Researcher: A proline near the start of a helix, with glutamates nearby, marks this site on a bacterial HTH arsR-type domain-containing protein.

The target is: MPEKNPFDHNDIDDVIHGRLRLGIMAYLSSVSPAIFGELRDKVGATDGNLSTHLRKLEEAGYVELEKRFVGRRPQTRIHLTEPGRKAWMGWLDRMQALMRAAE

The starting antibody Fv is: VH: QVQLVQSGAEVKKPGSSVKVSCKASGGTFIYHAASWVRQAPGQGLEYLGWIDIEKGTTKYNEKFKGRVTITADKSTSTAYMELSSLRSEDTAVYYCARSWLSSSGVPSNFDYWGQGTMVTVSS VL: DVVMTQSPLSLPVTLGQPASISCRSSQSLLDSDGDTYLYWFQQRPGQSPRRLIYKGSIQASGVPDRFSGSGSGTDFTLKISRVEAEDVGVYYCMQAIQGPPTFGQGTKLEIK

Here is the predicted structure of the unmutated complex.
Amino acid sequence: MPEKNPFDHNDIDDVIHGRLRLGIMAYLSSVSPAIFGELRDKVGATDGNLSTHLRKLEEAGYVELEKRFVGRRPQTRIHLTEPGRKAWMGWLDRMQALMRAAE
Amino acid sequence: QVQLVQSGAEVKKPGSSVKVSCKASGGTFIYHAASWVRQAPGQGLEYLGWIDIEKGTTKYNEKFKGRVTITADKSTSTAYMELSSLRSEDTAVYYCARSWLSSSGVPSNFDYWGQGTMVTVSS
Amino acid sequence: DVVMTQSPLSLPVTLGQPASISCRSSQSLLDSDGDTYLYWFQQRPGQSPRRLIYKGSIQASGVPDRFSGSGSGTDFTLKISRVEAEDVGVYYCMQAIQGPPTFGQGTKLEIK
């Protein structure tokens, strides 16, 4: 069977490969759940920008947003789902394959 | 937006088989499971089985074991459910739902549902 | 299989008033991972089910704030703080702690 083309950009998960969403997924892969404000600061986003991209990840089923209160303050926690973890690992595998093919 | 689009309504004779498709659009399916649920007219929801889209691993509700076959084509983001040896009691709306397995391997969440496919079994 | 029992099965309510639906499971839905595998779905007339609440109490995205889920162990409640006309339909609880996933019988909410 012919090998898969490692340079085929269509094999890259478009939901993850965006500049900001890549940072979000990378952070959540080691820190989950994450508090909205901490995630925002880590990836260098505004509240609105982060919210928009989190909705895209949520639609893909890669994250879940938990709204809660700590005392009187609202807090949103972002959880990496099992499909999200699989998608992140798949992205890493694709990048590793691309790098090896370029040698 | 994520949509699960199912194949159209079918009218079948007893003893025949039906195959219903469920295609994801506007989102991804490959890292999820597709779960199948049916609803007889005026009745509640009844789980049939699931498939892991990436791996092709299936598990069926034992009530339907031997009659239900669930398959997937990950390249087209489409899942299929085939029910054989149809009886009039199989008349129902058949739904697919996007799901994923818990750490215990149980389909959960069901966050998006297809529009449903009416299957009518009559002579 | 885990048995899910809803009450009431029929729930007539006055517009603007609260509604409460109970769901009881034959075993605990709290998993060792700390999550509670209890879900609530709404099915409006002629439509597919729609997820309202997951993990017992977490509101799904796009669901109005008037819907809330509470409870633990084997006893769960879906509350609608102020019923609106669009809330007419059948509500189902579902467990996903033990395969196969199973549903309650449904609670039909109607405006009286």

Numbering is sequential along each chain, and residues without VH or VL belong to the target. How do the proteins meet?

Modeller: All structures and binding effects here are computed, with none tested experimentally. That proline, Pro83, lies against VH Tyr31 and VH His32 of CDR-H1 and VH Trp100 of CDR-H3. VL meets Glu58 and the strand from Glu64 to Glu66. Each candidate is compared with the template, the best design so far.

Researcher: Could VH Arg98 to Lys, VH Asn109 to Ser and VL Ser61 to Tyr weaken the interaction?

Modeller: Yes, the predicted loss is large. In the template's CDR-H3, VH Arg98 hydrogen-bonds to the backbone of Glu59 and Ala60, and VH Asn109 grazes Glu64. VL Ser61 in CDR-L2 hydrogen-bonds to Glu58. The candidate cannot be placed reliably, so its contacts are unknown.

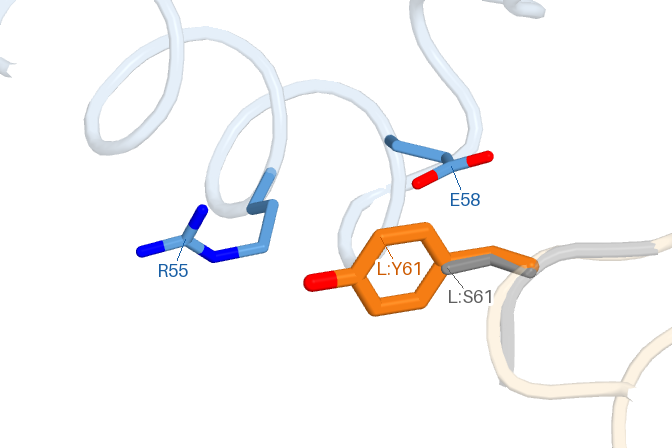
VL Ser61 to Tyr is overlaid on the template pose near Arg55 and Glu58, with the old side chain gray, the new orange and target residues blue. Only one of the repeated predictions is pictured each time, with dashes for its possible hydrogen bonds; some don't hold up in repeat predictions, and the text doesn't count them.

Researcher: With VH Tyr31 to Leu and VL Ser61 to Gly, is the complex more or less stable?

Modeller: Much less stable, as modelled. VH Tyr31 rests against Tyr62, Pro83, Lys86 and Ala87. Leucine lacks its flat ring and glycine lacks serine's hydroxyl, but without a dependable pose either explanation is tentative.

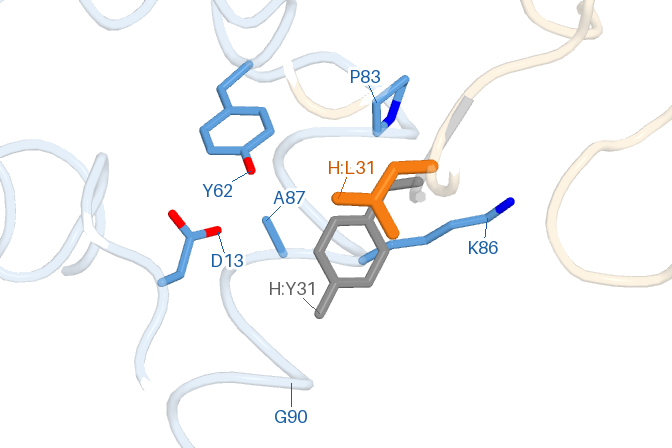
VH Tyr31 to Leu appears with Tyr62, Pro83, Lys86 and Ala87.

Researcher: Is VH His32 to Asn with VH Trp100 to Gln better, worse or a tie?

Modeller: Far worse, by prediction. VH His32 hydrogen-bonds to the Ala60 backbone, and VH Trp100 covers Thr81 and Pro83. Removing both rings beside the proline may cost too much packing, though the new arrangement is uncertain.

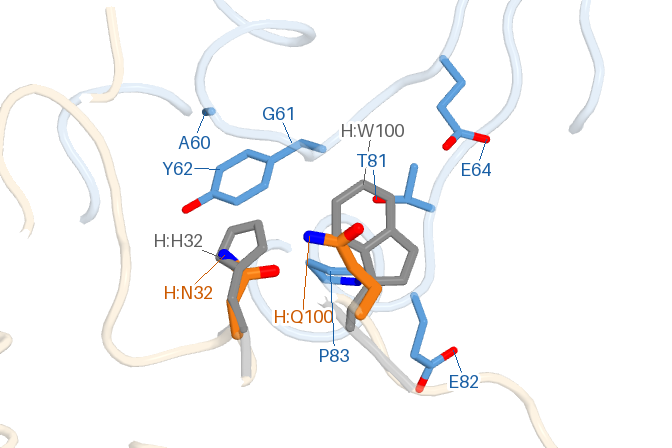
VH Trp100 to Gln and VH His32 to Asn are overlaid on the template pose near Ala60, Thr81 and Pro83.

Researcher: Could VH Tyr31 to Met, VH Arg98 to His and VL Tyr54 to Asn weaken binding?

Modeller: Yes, severe weakening is expected. The framework residue VL Tyr54 lies against Glu64 and hydrogen-bonds to the Leu65 backbone. Helix and strand contacts are altered together, and no convincing pose emerges to separate their effects.

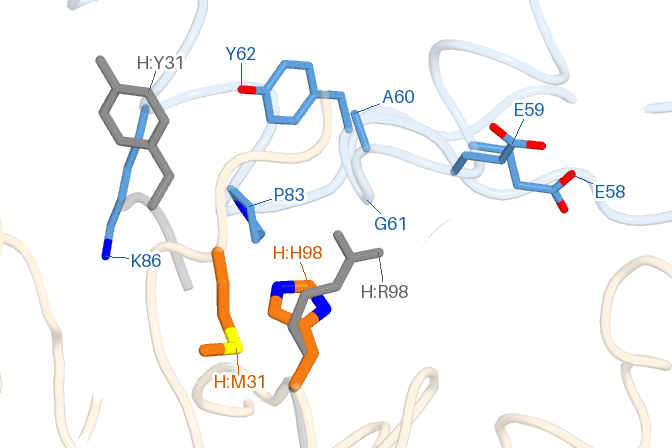
VH Tyr31 to Met and VH Arg98 to His are overlaid on the template pose near Glu59, Ala60 and Pro83.

Researcher: Do VH Tyr31 to Ala, VH Arg98 to Thr and VH Leu101 to Arg raise or lower the complex's stability?

Modeller: Predicted stability falls sharply. VH Leu101 in CDR-H3 only brushes Glu82. The new contacts are unresolved, but alanine probably cannot fill the tyrosine's space, nor threonine match arginine's reach.

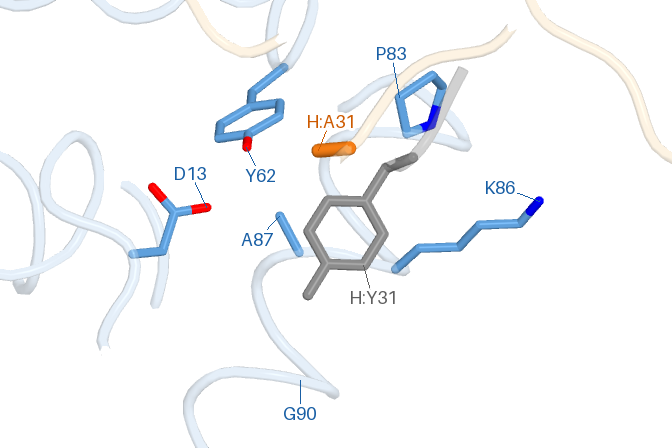
VH Tyr31 to Ala is overlaid on the template pose near Tyr62, Pro83 and Lys86.

Researcher: Better, worse or a tie: VH His32 to Trp with VL Ser61 to Lys?

Modeller: Much worse, as computed. Both replace compact hydrogen-bonding side chains, at Ala60 and Glu58 respectively, with larger ones. Crowding is plausible, though there is no trustworthy pose to confirm it.

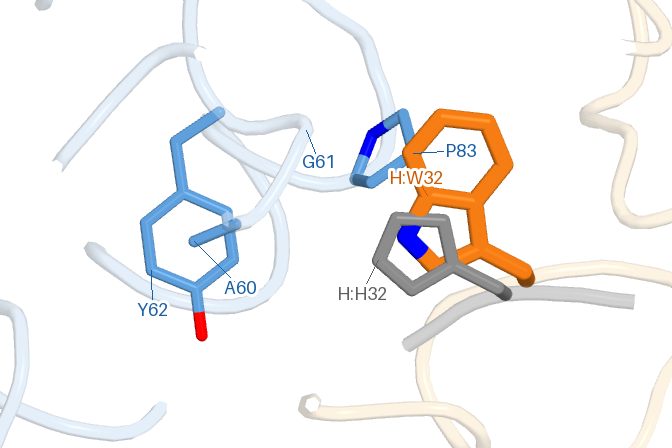
VH His32 to Trp appears with Ala60, Gly61, Tyr62 and Pro83.

Researcher: Could VH Trp100 to Gln and VL Tyr54 to Trp weaken the interaction?

Modeller: Unlikely; they are predicted to strengthen it, and this becomes the template. VH Gln100 still rests on Thr81 and Pro83, while VL Trp54 stays against Glu64 without the Leu65 bond. VH Asn109 gains a hydrogen bond to Glu64, and VH His32 trades its Ala60 bond for contact with Gly61. Neither mutation is isolated, but glutamine evidently fits in this setting, which casts suspicion on its earlier partner, VH Asn32.

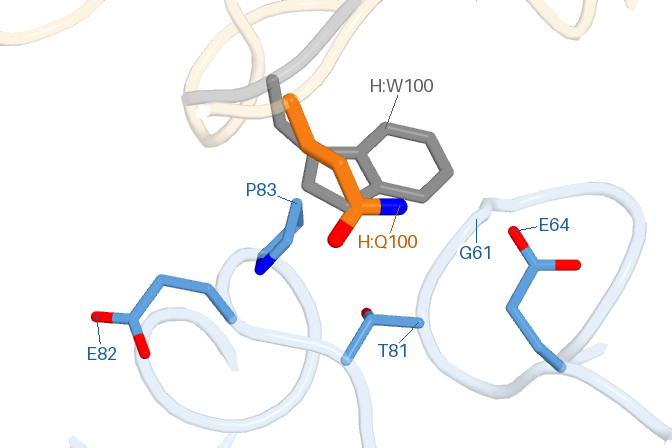
VH Trp100 to Gln appears with Glu64, Thr81 and Pro83.

Researcher: With VH Ala34 to Phe, VH Ser99 to Ala and VL Ile58 to Tyr, is the complex more or less stable?

Modeller: More stable, by prediction, so all three carry forward. The VH positions, in CDR-H1 and CDR-H3, have no persistent target contact before or after. VL Tyr58 in CDR-L2 keeps isoleucine's contact with Glu66, and VL Trp54 now joins it; broad rings may suit the glutamate's carbon stem. VH Thr28 settles against Ala60, whose backbone regains its bond to VH His32 and loses that to VH Arg98.

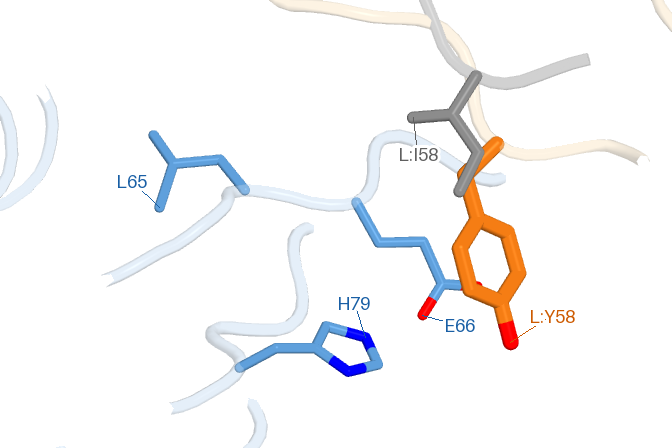
VL Ile58 to Tyr appears with Leu65, Glu66 and His79.

Researcher: Are VH Ser108 to Thr, VL Tyr37 to Leu and VL Ala60 to Ser better, worse or a tie?

Modeller: A predicted tie, so the template stays. These positions, in CDR-H3, CDR-L1 and CDR-L2, make no lasting target contact with either set of side chains.

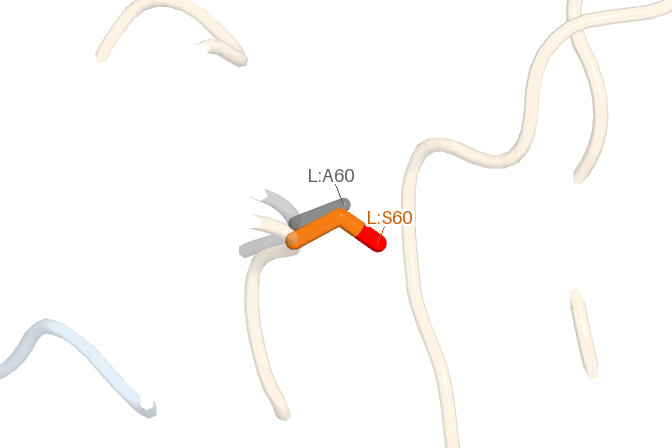
VL Ala60 to Ser appears with no target residue close enough to draw.

Researcher: Could VH Thr28 to Tyr, VH His32 to Phe and VH Gln100 to Tyr weaken binding?

Modeller: Yes, weaker binding is expected. VH position 28 in CDR-H1 leaves Ala60 and Tyr62 for Asp13. VH Phe32 keeps its packing but loses the Ala60 bond, and VH Tyr100 leans on Glu64 where the template's glutamine hydrogen-bonds. Glu59 loses VH Val2 and VH Arg98, and Lys86 its salt bridge to VH Asp52. The added bulk seems a poor substitute for those polar contacts.

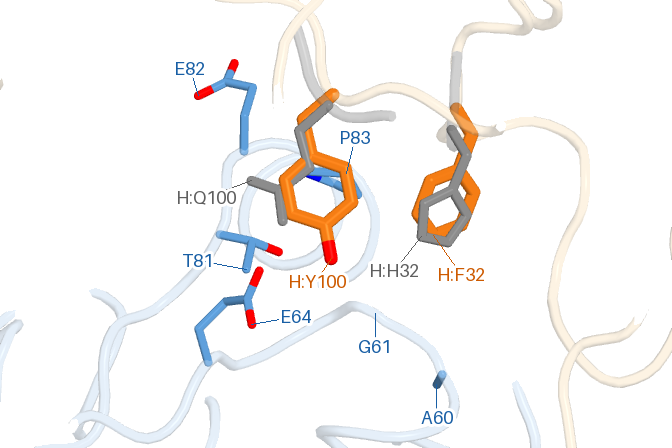
VH Gln100 to Tyr and VH His32 to Phe appear with Ala60, Glu64 and Pro83.

Researcher: Do VH His32 to Tyr, VH Leu101 to Asn and VL Trp54 to Gln make the complex more or less stable?

Modeller: Far less stable, as modelled. VL Trp54 spans Glu64, Glu66 and His79, whereas glutamine covers only Glu64. VH Tyr32 keeps Ala60 and Pro83 but leaves Gly61, and VH Asn101 still just skims Glu82. VH Thr28 loses Ala60 and VH Val2 loses Glu59. New polar contacts, including salt bridges to Lys86 and Glu64, apparently cannot repay the lost packing.

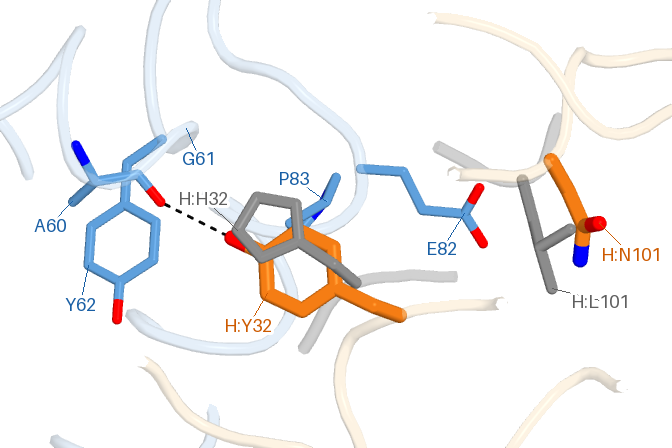
VH His32 to Tyr and VH Leu101 to Asn appear with Ala60, Glu82 and Pro83.

Researcher: Better, worse or a tie: VH Ser103 to Lys, VH Asn109 to His and VL Tyr37 to Leu?

Modeller: Better, by prediction, making this the template. VH His109 keeps the hydrogen bond to Glu64 and adds packing against it, although VH His32 loses its Ala60 bond. VH position 103 in CDR-H3 and VL position 37 remain without steady contacts. The polar ring is a plausible cause, but it is never tried alone.

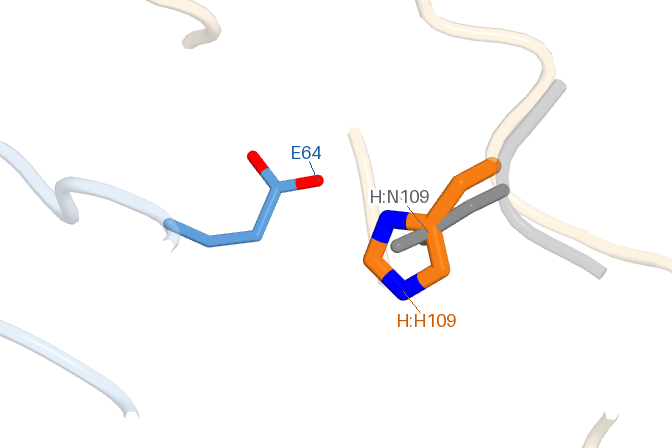
VH Asn109 to His appears with Glu64.

Researcher: Could VH Tyr31 to Glu, VH Arg98 to Lys and VH Asp111 to Ile weaken the interaction?

Modeller: Yes, greatly, according to the prediction. VH Asp111 in CDR-H3 sits near the like-charged Glu64, so replacing it might ease repulsion. However, the ring on Pro83 and the arginine bonded to Glu59 go too, and no reliable placement remains.

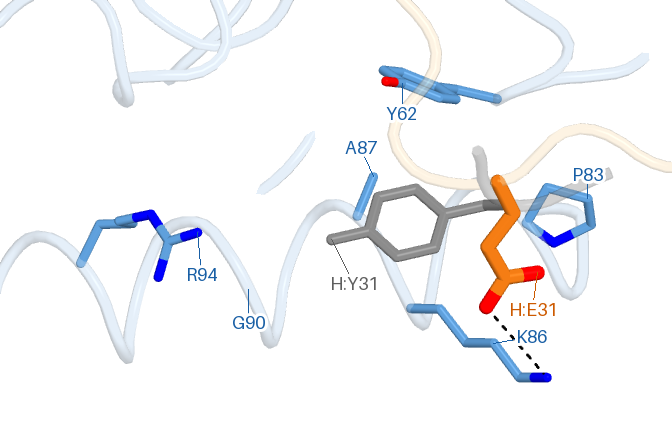
VH Tyr31 to Glu appears with Pro83, Lys86 and Ala87.

Researcher: With VH Tyr31 to Phe and VL Ser61 to Asn, is the complex more or less stable?

Modeller: Less stable, as computed. Phenylalanine preserves the packing against Pro83, Lys86 and Ala87, while asparagine loses serine's bond to Glu58. That points toward the VL mutation, though the missing tyrosine hydroxyl may also matter.

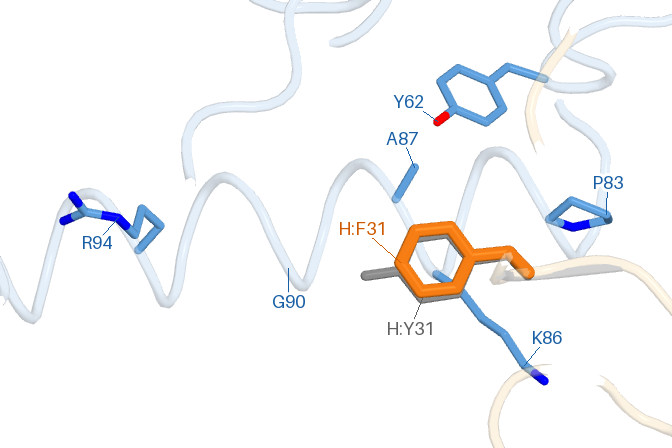
VH Tyr31 to Phe appears with Pro83, Lys86 and Ala87.

Researcher: Are VH Ser102 to Pro, VL Trp54 to Tyr and VL Tyr58 to Ile better, worse or a tie?

Modeller: Far worse, by prediction. VL Tyr54 retains Glu64 but loses Glu66 and His79, while VL Ile58 still meets Glu66. VH His109 stops packing against Glu64, and VL Asp65 loses its salt bridge to Lys67. Reduced strand coverage may be responsible, but the proline, newly brushing Glu82, could also reshape CDR-H3.

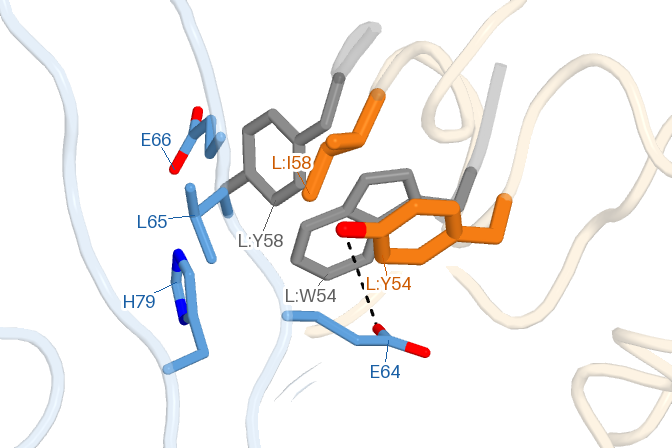
VL Trp54 to Tyr and VL Tyr58 to Ile appear with Glu64, Glu66 and His79.

Researcher: Could VH His109 to Asp, VL Tyr58 to Leu and VL Ser61 to Ile weaken binding?

Modeller: Yes, a large loss is expected. Aspartate replaces histidine's bond and packing at Glu64 with a probably repulsive charge. VL Leu58 stays on Glu66, but VL Trp54 slips off it. VL Ile61 exchanges the Glu58 bond for packing against Leu65 and Lys67. New hydrogen bonds elsewhere, to Glu58, Lys67 and Glu82, seem not to compensate.

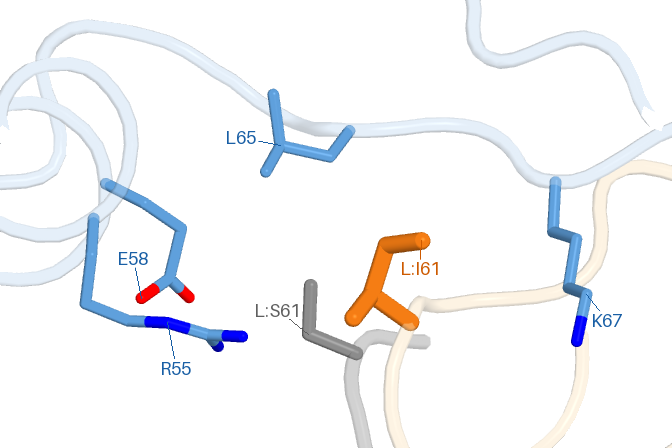
VL Ser61 to Ile appears with Glu58, Leu65 and Lys67.

Researcher: Which design is best overall?

Modeller: The current template, predicted to be far better than the start. It carries VH Phe34, VH Ala99, VH Gln100, VH Lys103, VH His109, VL Leu37, VL Trp54 and VL Tyr58.

Its sequence is: VH: QVQLVQSGAEVKKPGSSVKVSCKASGGTFIYHAFSWVRQAPGQGLEYLGWIDIEKGTTKYNEKFKGRVTITADKSTSTAYMELSSLRSEDTAVYYCARAQLSKSGVPSHFDYWGQGTMVTVSS VL: DVVMTQSPLSLPVTLGQPASISCRSSQSLLDSDGDTLLYWFQQRPGQSPRRLIWKGSYQASGVPDRFSGSGSGTDFTLKISRVEAEDVGVYYCMQAIQGPPTFGQGTKLEIK

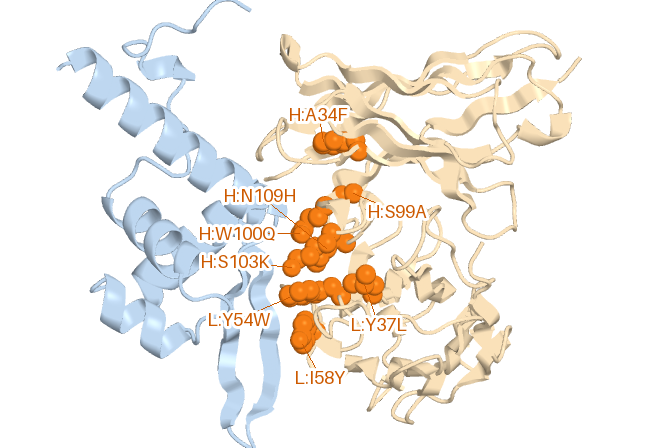
The final complex shows the target pale blue and the binder pale orange, with mutated side chains as orange spheres.

Researcher: What does this target want from a binder?

Modeller: With the caution that mutations always come in groups, the predictions favor aromatic cover along the strand: VL Trp54 over Glu64, Glu66 and His79, and VL Tyr58 on Glu66. Glu64 suits hydrogen-bond donors such as VH Gln100 and VH His109. Around Pro83, the rings of VH Tyr31 and VH His32 are preferred, while glutamine suffices at VH position 100.

They also favor small hydroxyl side chains at VL Ser61, for Glu58, and VH Thr28, for Ala60, with the long VH Arg98 reaching the Glu59 backbone. Salt bridges join VH Glu54 to Lys86, VL Arg51 to Glu64 and VL Asp65 to Lys67.

They argue against adding negative charge beside Glu64, shrinking the rings over the strand, or replacing VH Tyr31, VH His32, VH Arg98 or VL Ser61. Every candidate that alters one of those four is predicted to fare worse.